Biochemist: Which surface of the bacterial cell shape determination protein CcmA does this 76-residue minibinder cover?

The target sequence: MFSKSSKSQRPVSPASATGAKKTPFSLIGGDVSITGDLSASVDLHIDGRIEGDITCAALVQGPDSHIMGHVIASSARLAGLVDGSITAEELTVESSARITGDVTYRRISIEPGSRIDGRLTHRDGEETPAAELKLITSDGAA

The starting binder: SAYDMSADDVRKLFSQFGRIVDVYKNKRGDFNITYYKDFTKKSERKARKFAKEQGFEMNSIAPGTYFVYVKLRRLN

This is the structural model for those sequences.
Amino acid sequence: MFSKSSKSQRPVSPASATGAKKTPFSLIGGDVSITGDLSASVDLHIDGRIEGDITCAALVQGPDSHIMGHVIASSARLAGLVDGSITAEELTVESSARITGDVTYRRISIEPGSRIDGRLTHRDGEETPAAELKLITSDGAA
Amino acid sequence: SAYDMSADDVRKLFSQFGRIVDVYKNKRGDFNITYYKDFTKKSERKARKFAKEQGFEMNSIAPGTYFVYVKLRRLN
Repeated sequence: MFSKSSKSQRPVSPASATGAKKTPFSLIGGDVSITGDLSASVDLHIDGRIEGDITCAALVQGPDSHIMGHVIASSARLAGLVDGSITAEELTVESSARITGDVTYRRISIEPGSRIDGRLTHRDGEETPAAELKLITSDGAA
Repeated sequence: SAYDMSADDVRKLFSQFGRIVDVYKNKRGDFNITYYKDFTKKSERKARKFAKEQGFEMNSIAPGTYFVYVKLRRLN
């Protein structure tokens, strides 16, 4: 007469990420080549080839990816080739990464086996209020 | 007009609006300027007006935790 399946229904995924702190991302697959600038307000995962400037919140680059241009991100995890400049607040250079060009960072983590051929510049914009100056390394701050 | 500015020229001119982390010039003559967070909305408004006087359109991009990112794109 009627089917129970209409009541049990396929578990439809809940509505789009309305309640959860779910970080959306965009993926540029390995067979994709882009010539031009990329701008994203969300995380960007790149396995393909980009010729141009990249600006995003968080960048994750795959090991077979090639980026030629300026990379600007708050957080960047690099595993492939980068030919150009990088400006990042948090930068992780994975062991397969090959970077040619200048790198400006606030914090950097470099895995063994990676290669960076260029100028590395550390920038720390911390204006430390007296109330926050309790760093272990500056113990006894006067 | 046709302004042949270097990244160093841009750093000198635009440091009046906030402390600069970095300036990069791309192949098309656009500039990526990274400021520290002392670059306020008021600073941005003044910088945007100044950029237009220099022949650039200034666009801001989603800021990071510690840095603010703007791009100067040549108008002509």

Structural biologist: A face built from strands and their adjoining loops. The target's T55, H70, I72 and T87 lie on the strands, and acidic residues such as D37, D53 and E89 dot the site. Every structure and outcome here is computed, with no experiment behind it. Each candidate is compared with the baseline, the best design so far.

Biochemist: Gain, loss or no change from the binder mutations I61→Q + T65→V?

Structural biologist: A predicted loss. The binder's I61, on strand 3, rests against target T55, whereas glutamine hydrogen-bonds to target S39 and the A40 backbone. Binder loop position 65 keeps its backbone bond to target E89. Trading nonpolar packing for polar contacts may be the cost, but neither mutation is isolated.

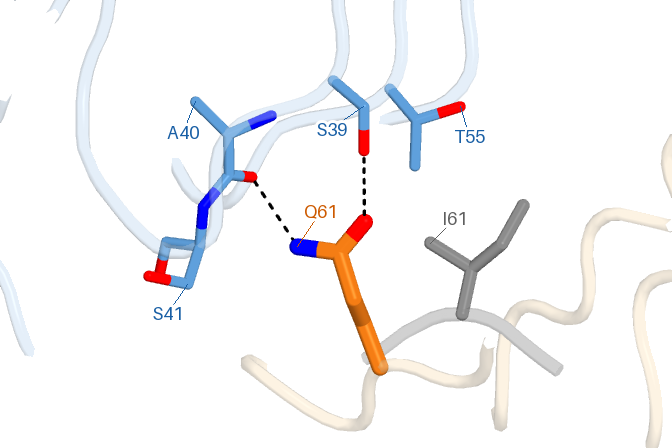
I61→Q near target S39, A40 and T55, with the old side chain gray, the new one orange and target residues blue. The close-ups each come from a single predicted structure, whose polar contacts are dashed; the text follows the consensus of the predictions, so the two can differ.

Biochemist: Does Y24→E improve recognition of the target?

Structural biologist: No, predicted recognition worsens sharply. Y24, on binder strand 1, lies against target H70 and S85. With glutamate, the binder cannot be placed reliably. Removing the ring and bringing negative charge to an acidic surface could both contribute.

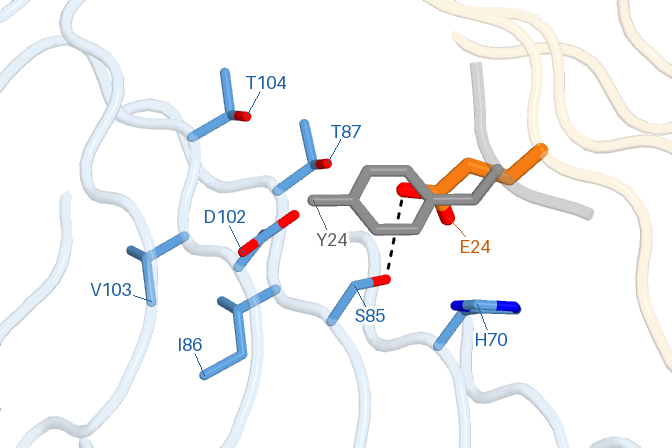
Y24→E with target H70, S85, T87 and D102.

Biochemist: I need a binder at least as good as the baseline. Does R28→M clear that bar?

Structural biologist: No, it is predicted to fall short. The binder's loop residue R28 only grazes target D37, and methionine finds no lasting contact. So little contact explains little, though longer-range attraction to the acid may be lost.

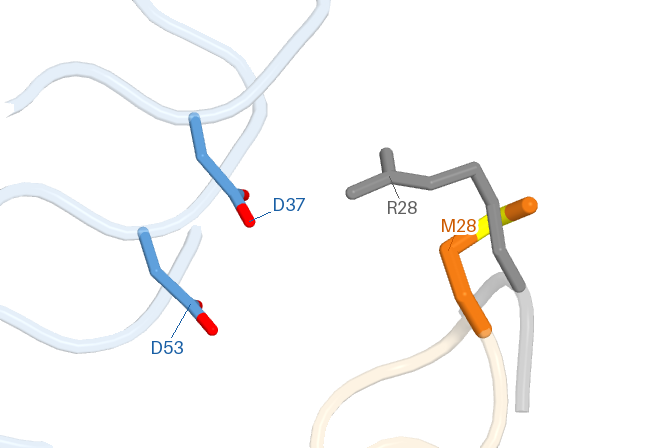
R28→M with target D37 and D53.

Biochemist: Does the D30→N candidate retain less affinity than the baseline?

Structural biologist: Yes, it is expected to retain less. D30, on binder strand 2, sits close to the like-charged target D37, so neutralizing it looks sensible. But asparagine hardly reaches that acid, and binder K71 loses its salt bridges to target D37 and D53. That may outweigh a new bond from binder Y69 to the target's A73 backbone.

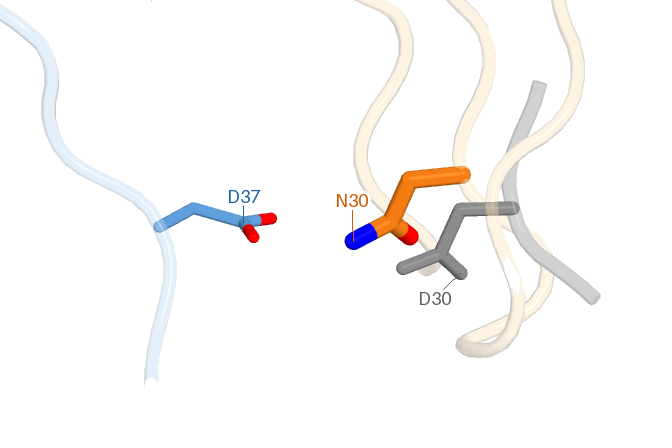
D30→N with target D37.

Biochemist: Is binding lost with Y69→I?

Structural biologist: Yes, predicted binding declines. Y69, on binder strand 4, leans on target I72 and hydrogen-bonds to target E89. Isoleucine keeps only the I72 contact, and binder N32 loses its bond to target D53. Either the ring or its hydroxyl could be what is missed.

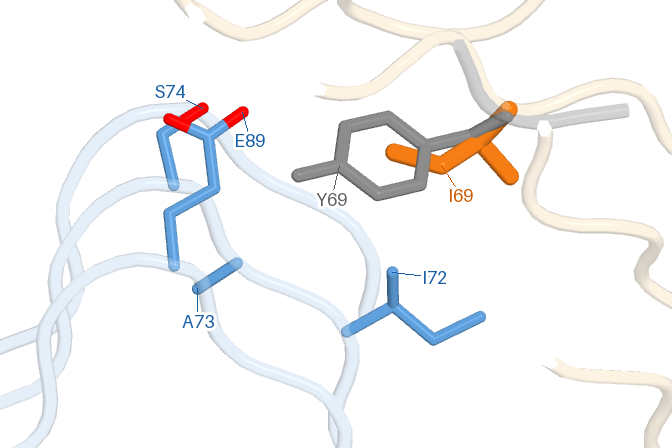
Y69→I with target I72, A73 and E89.

Biochemist: Is I61→F a gain, a loss or neither?

Structural biologist: A predicted gain, and the new baseline. Where isoleucine meets target T55, phenylalanine covers C56 too, suggesting that a broader nonpolar side chain fits this patch better. Binder P63 also settles against target A57 and S74, while binder Y69 exchanges its hydrogen bond to target E89 for one to the A73 backbone.

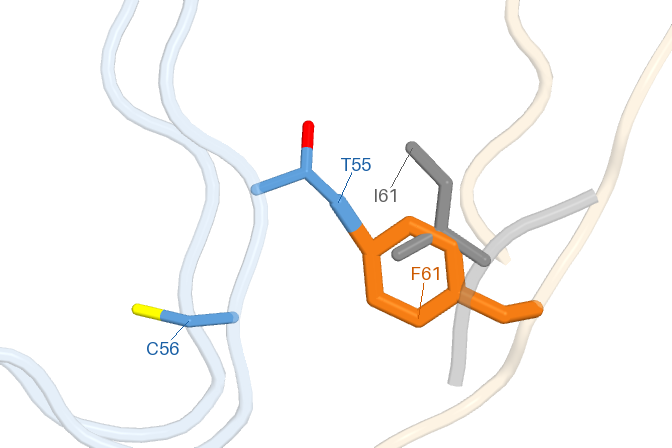
I61→F with target T55 and C56, the old binder superimposed on the new pose.

Biochemist: Does L13→H + P63→N confer better recognition?

Structural biologist: No, modelled recognition is far worse. Binder position 13, in helix 1, has no persistent target contact with either residue. In the binder's loop, N63 still touches target A57 but replaces proline's packing against S74 with a backbone hydrogen bond. Binder G64 also bonds to target S74, while binder D22 loses its bond to target T87. A looser loop or a disturbed helix could be responsible.

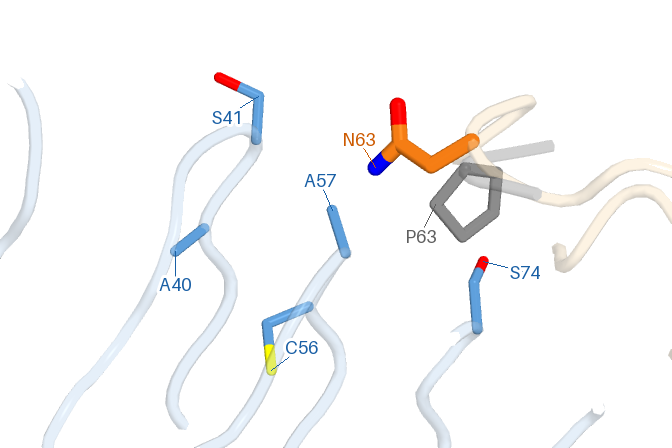
P63→N with target C56, A57 and S74.

Biochemist: Is Y66→R + F67→Y at least as good as the baseline?

Structural biologist: No, it falls far short in the prediction. The binder's loop residue Y66 nestles against target E89 and R106, F67 on strand 4 also contacts E89, and both make backbone bonds to it. The candidate has no dependable bound arrangement, so contacts cannot tell us which mutation is responsible.

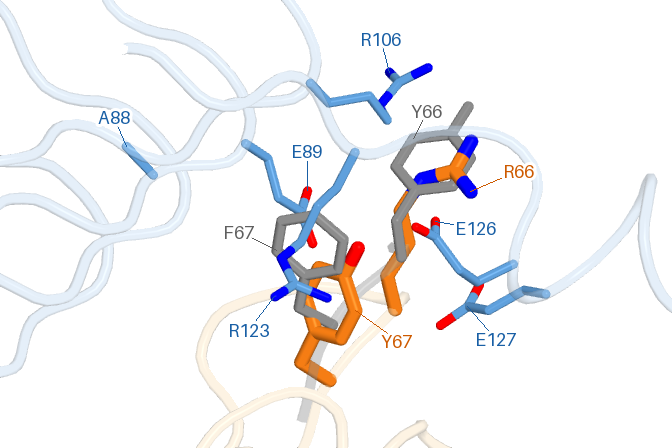
Y66→R + F67→Y with target E89, R106 and R123.

Biochemist: Does Y24→R + F67→Y retain less affinity than the baseline?

Structural biologist: No, it is predicted to hold more, and both mutations join F61 in the baseline. Binder R24 preserves the packing against target H70 and S85 and adds a salt bridge to D102. Binder Y67 keeps its contacts with target E89 and hydrogen-bonds to the R123 backbone. Binder K25 also gains a backbone bond to target H70. Neither mutation earns the credit alone, though target D102 could explain why arginine and glutamate fare so differently. Y66→R also becomes the likelier culprit in the previous candidate.

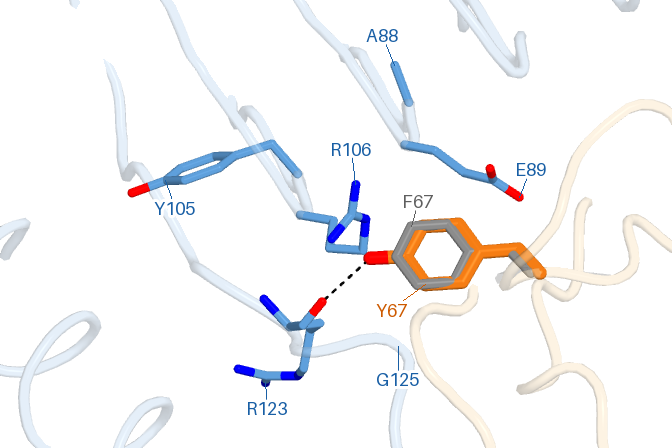
F67→Y with target E89, R106 and R123.

Biochemist: Does N26→G cost any binding?

Structural biologist: Yes, computed binding drops steeply. N26, on binder strand 1, hydrogen-bonds to target D53, while glycine merely brushes target H70. Binder D30 now sits near the like-charged target D53, and binder D22 loses its bond to target T87. Besides removing a polar contact, glycine may loosen the strand.

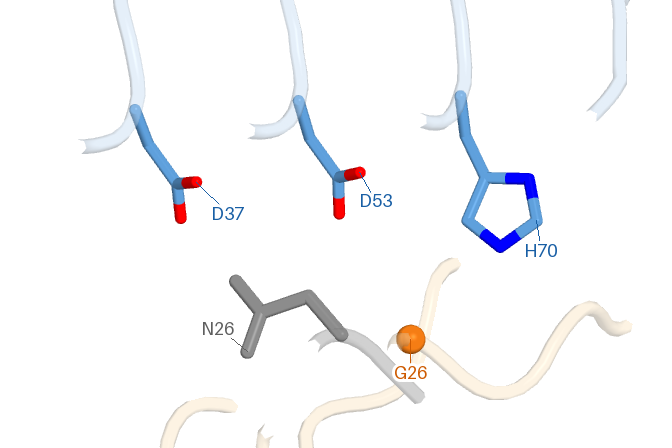
N26→G with target D37, D53 and H70.

Biochemist: Gain, loss or no change from N26→Q + T65→I?

Structural biologist: A large predicted loss. In the baseline, binder N26 bonds to target D53 and binder T65 makes a backbone bond to target E89, but this candidate cannot be positioned with confidence. Glutamine may be too long for the site, although the loop mutation could also be at fault.

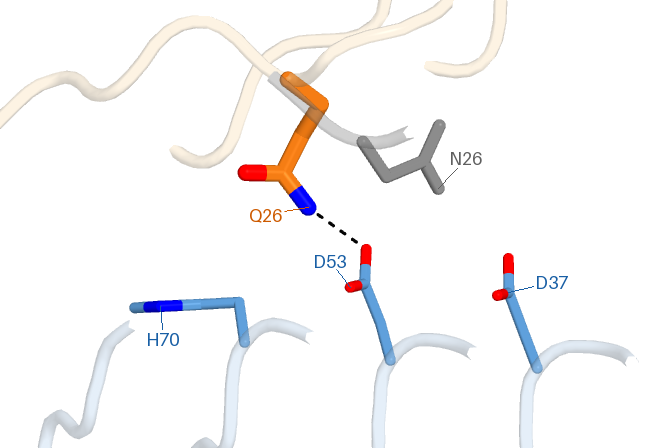
N26→Q with target D37, D53 and H70.

Biochemist: Does Y67→P improve recognition?

Structural biologist: No, predicted recognition is much poorer. Tyrosine's contacts with target E89 and R123 give way to an uncertain placement of the whole binder. Proline lacks a backbone NH and fits poorly in strands, so it plausibly disrupts the backbone bond to target E89.

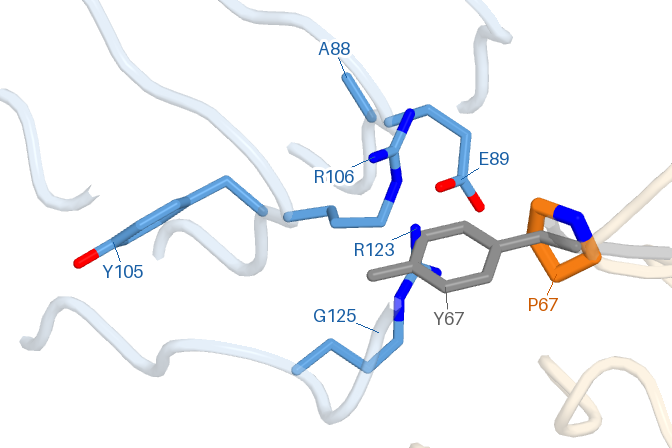
Y67→P with target A88, E89 and R123.

Biochemist: Does N26→K clear the bar set by the baseline?

Structural biologist: No, it is predicted to miss by a wide margin. Lysine replaces the hydrogen bond to target D53 with salt bridges to D37 and D53. Binder Y36 also gains contact with target R123, and binder K71 with target T55. However, binder D22 loses its hold on target T87 and T104. Accommodating the longer side chain may shift strand 1, so an attractive local charge pair can come at a cost elsewhere.

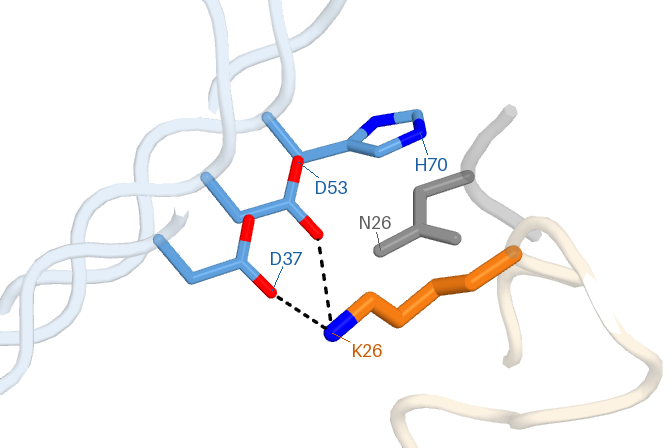
N26→K with target D37, D53 and H70.

Biochemist: Does Y67→Q leave less affinity than the baseline has?

Structural biologist: Yes, modelled affinity is lower. Glutamine maintains the packing and backbone bond with target E89 but loses the bond to the R123 backbone. A new bond from binder Y69 to the target's S74 backbone apparently does not make up for tyrosine's ring and reach.

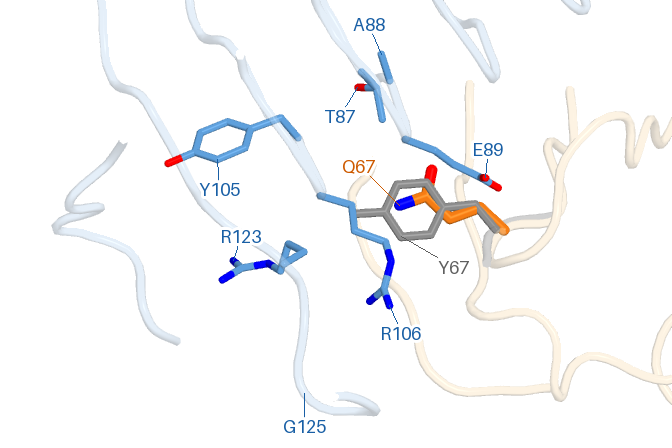
Y67→Q with target E89, R106 and R123.

Biochemist: Is binding lost with Y69→F?

Structural biologist: No, predicted binding improves, and F69 enters the baseline. Tyrosine lies against target I72 and A73 and hydrogen-bonds to the A73 backbone. Phenylalanine gives up that bond and extends the packing to target S74. Since isoleucine does worse than tyrosine in the starting design, the ring seems to be the useful part.

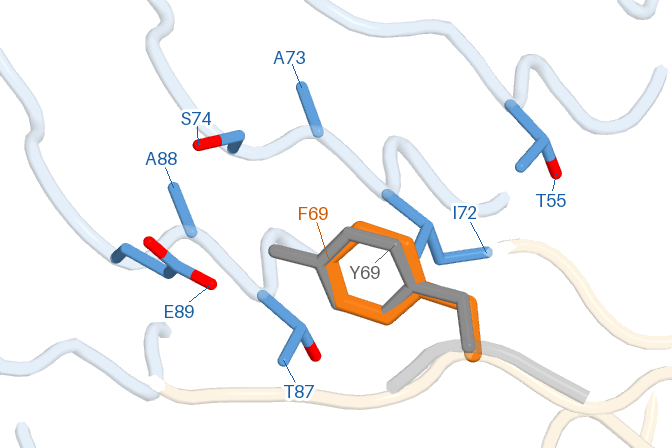
Y69→F with target I72, A73 and S74.

Biochemist: Does T65→N bring a gain, a loss or no change?

Structural biologist: Essentially no predicted change, so the baseline keeps T65. Both residues make the backbone bond to target E89, which may explain the tolerance. Binder Y36 loses a bond to the target's D124 backbone without evident cost.

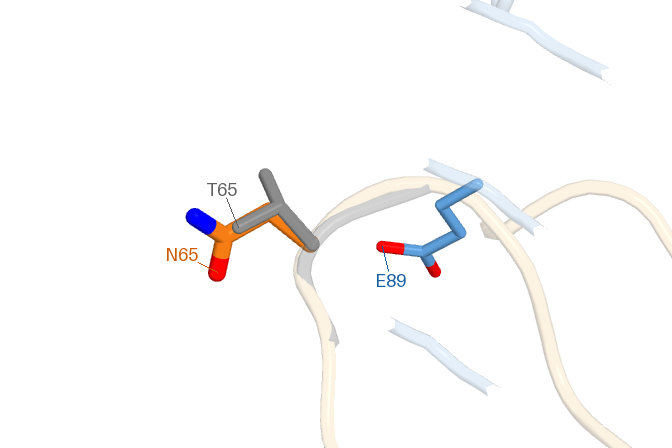
T65→N with target E89.

Biochemist: Does F61→V + Y67→R confer improved recognition?

Structural biologist: No, computed recognition worsens greatly. Binder F61 spans target S41, T55, C56 and A57, whereas valine reaches only T55. Binder R67 keeps the contacts with target E89 and R123 and adds a bond to the D124 backbone, but loses A88 and R106. Binder R24 gains a bond to target T104, and binder A62 touches target C56. The loss of aromatic packing probably outweighs these additions, though the blame cannot be divided between the mutations.

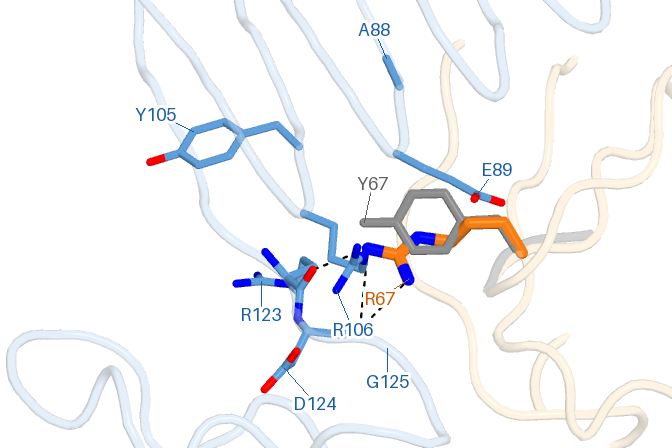
Y67→R with target E89, R106, R123 and D124.

Biochemist: Which design comes out best overall?

Structural biologist: The one carrying Y24→R + I61→F + F67→Y + Y69→F. It is predicted to be far better than the start, with a confidently modelled interface.

Its sequence: SAYDMSADDVRKLFSQFGRIVDVRKNKRGDFNITYYKDFTKKSERKARKFAKEQGFEMNSFAPGTYYVFVKLRRLN

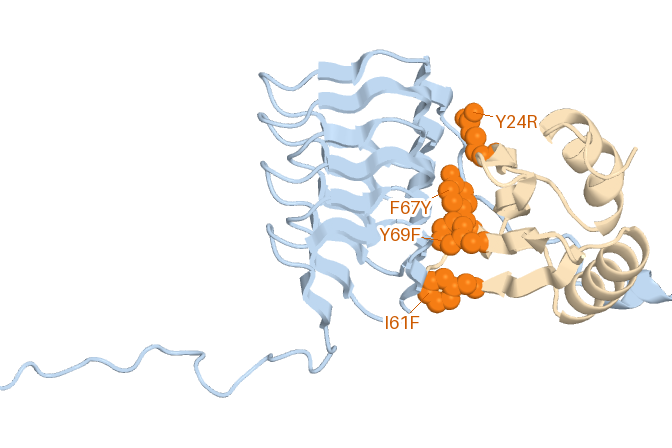
The whole final complex, with the target pale blue, the binder pale orange and the side chains that differ from the start as orange spheres.

Biochemist: So what does this target want from a binder?

Structural biologist: The predictions favor aromatic packing: phenylalanine at binder position 61 over target T55 and C56, and phenylalanine at 69 over target I72, A73 and S74. Binder residues 65 to 67 hold target E89 through backbone bonds. Threonine or asparagine serves at 65, while the best design has tyrosines at 66 and 67, the latter reaching the target's R106 and R123 backbones.

On binder strand 1, they favor arginine at 24 facing target D102, at least alongside binder Y67, and asparagine at 26 facing target D53. Binder D22 against target T87 and T104, and binder R28 and K71 near target D37, also look worth preserving.

They argue against glutamate at binder position 24, glycine or a longer side chain at 26, proline at 67, and giving up the rings at 61, 66, 67 or 69, although the evidence at 66 comes only from paired mutations. Even sensible charge changes such as D30→N and N26→K are disfavored, apparently because they unsettle contacts elsewhere.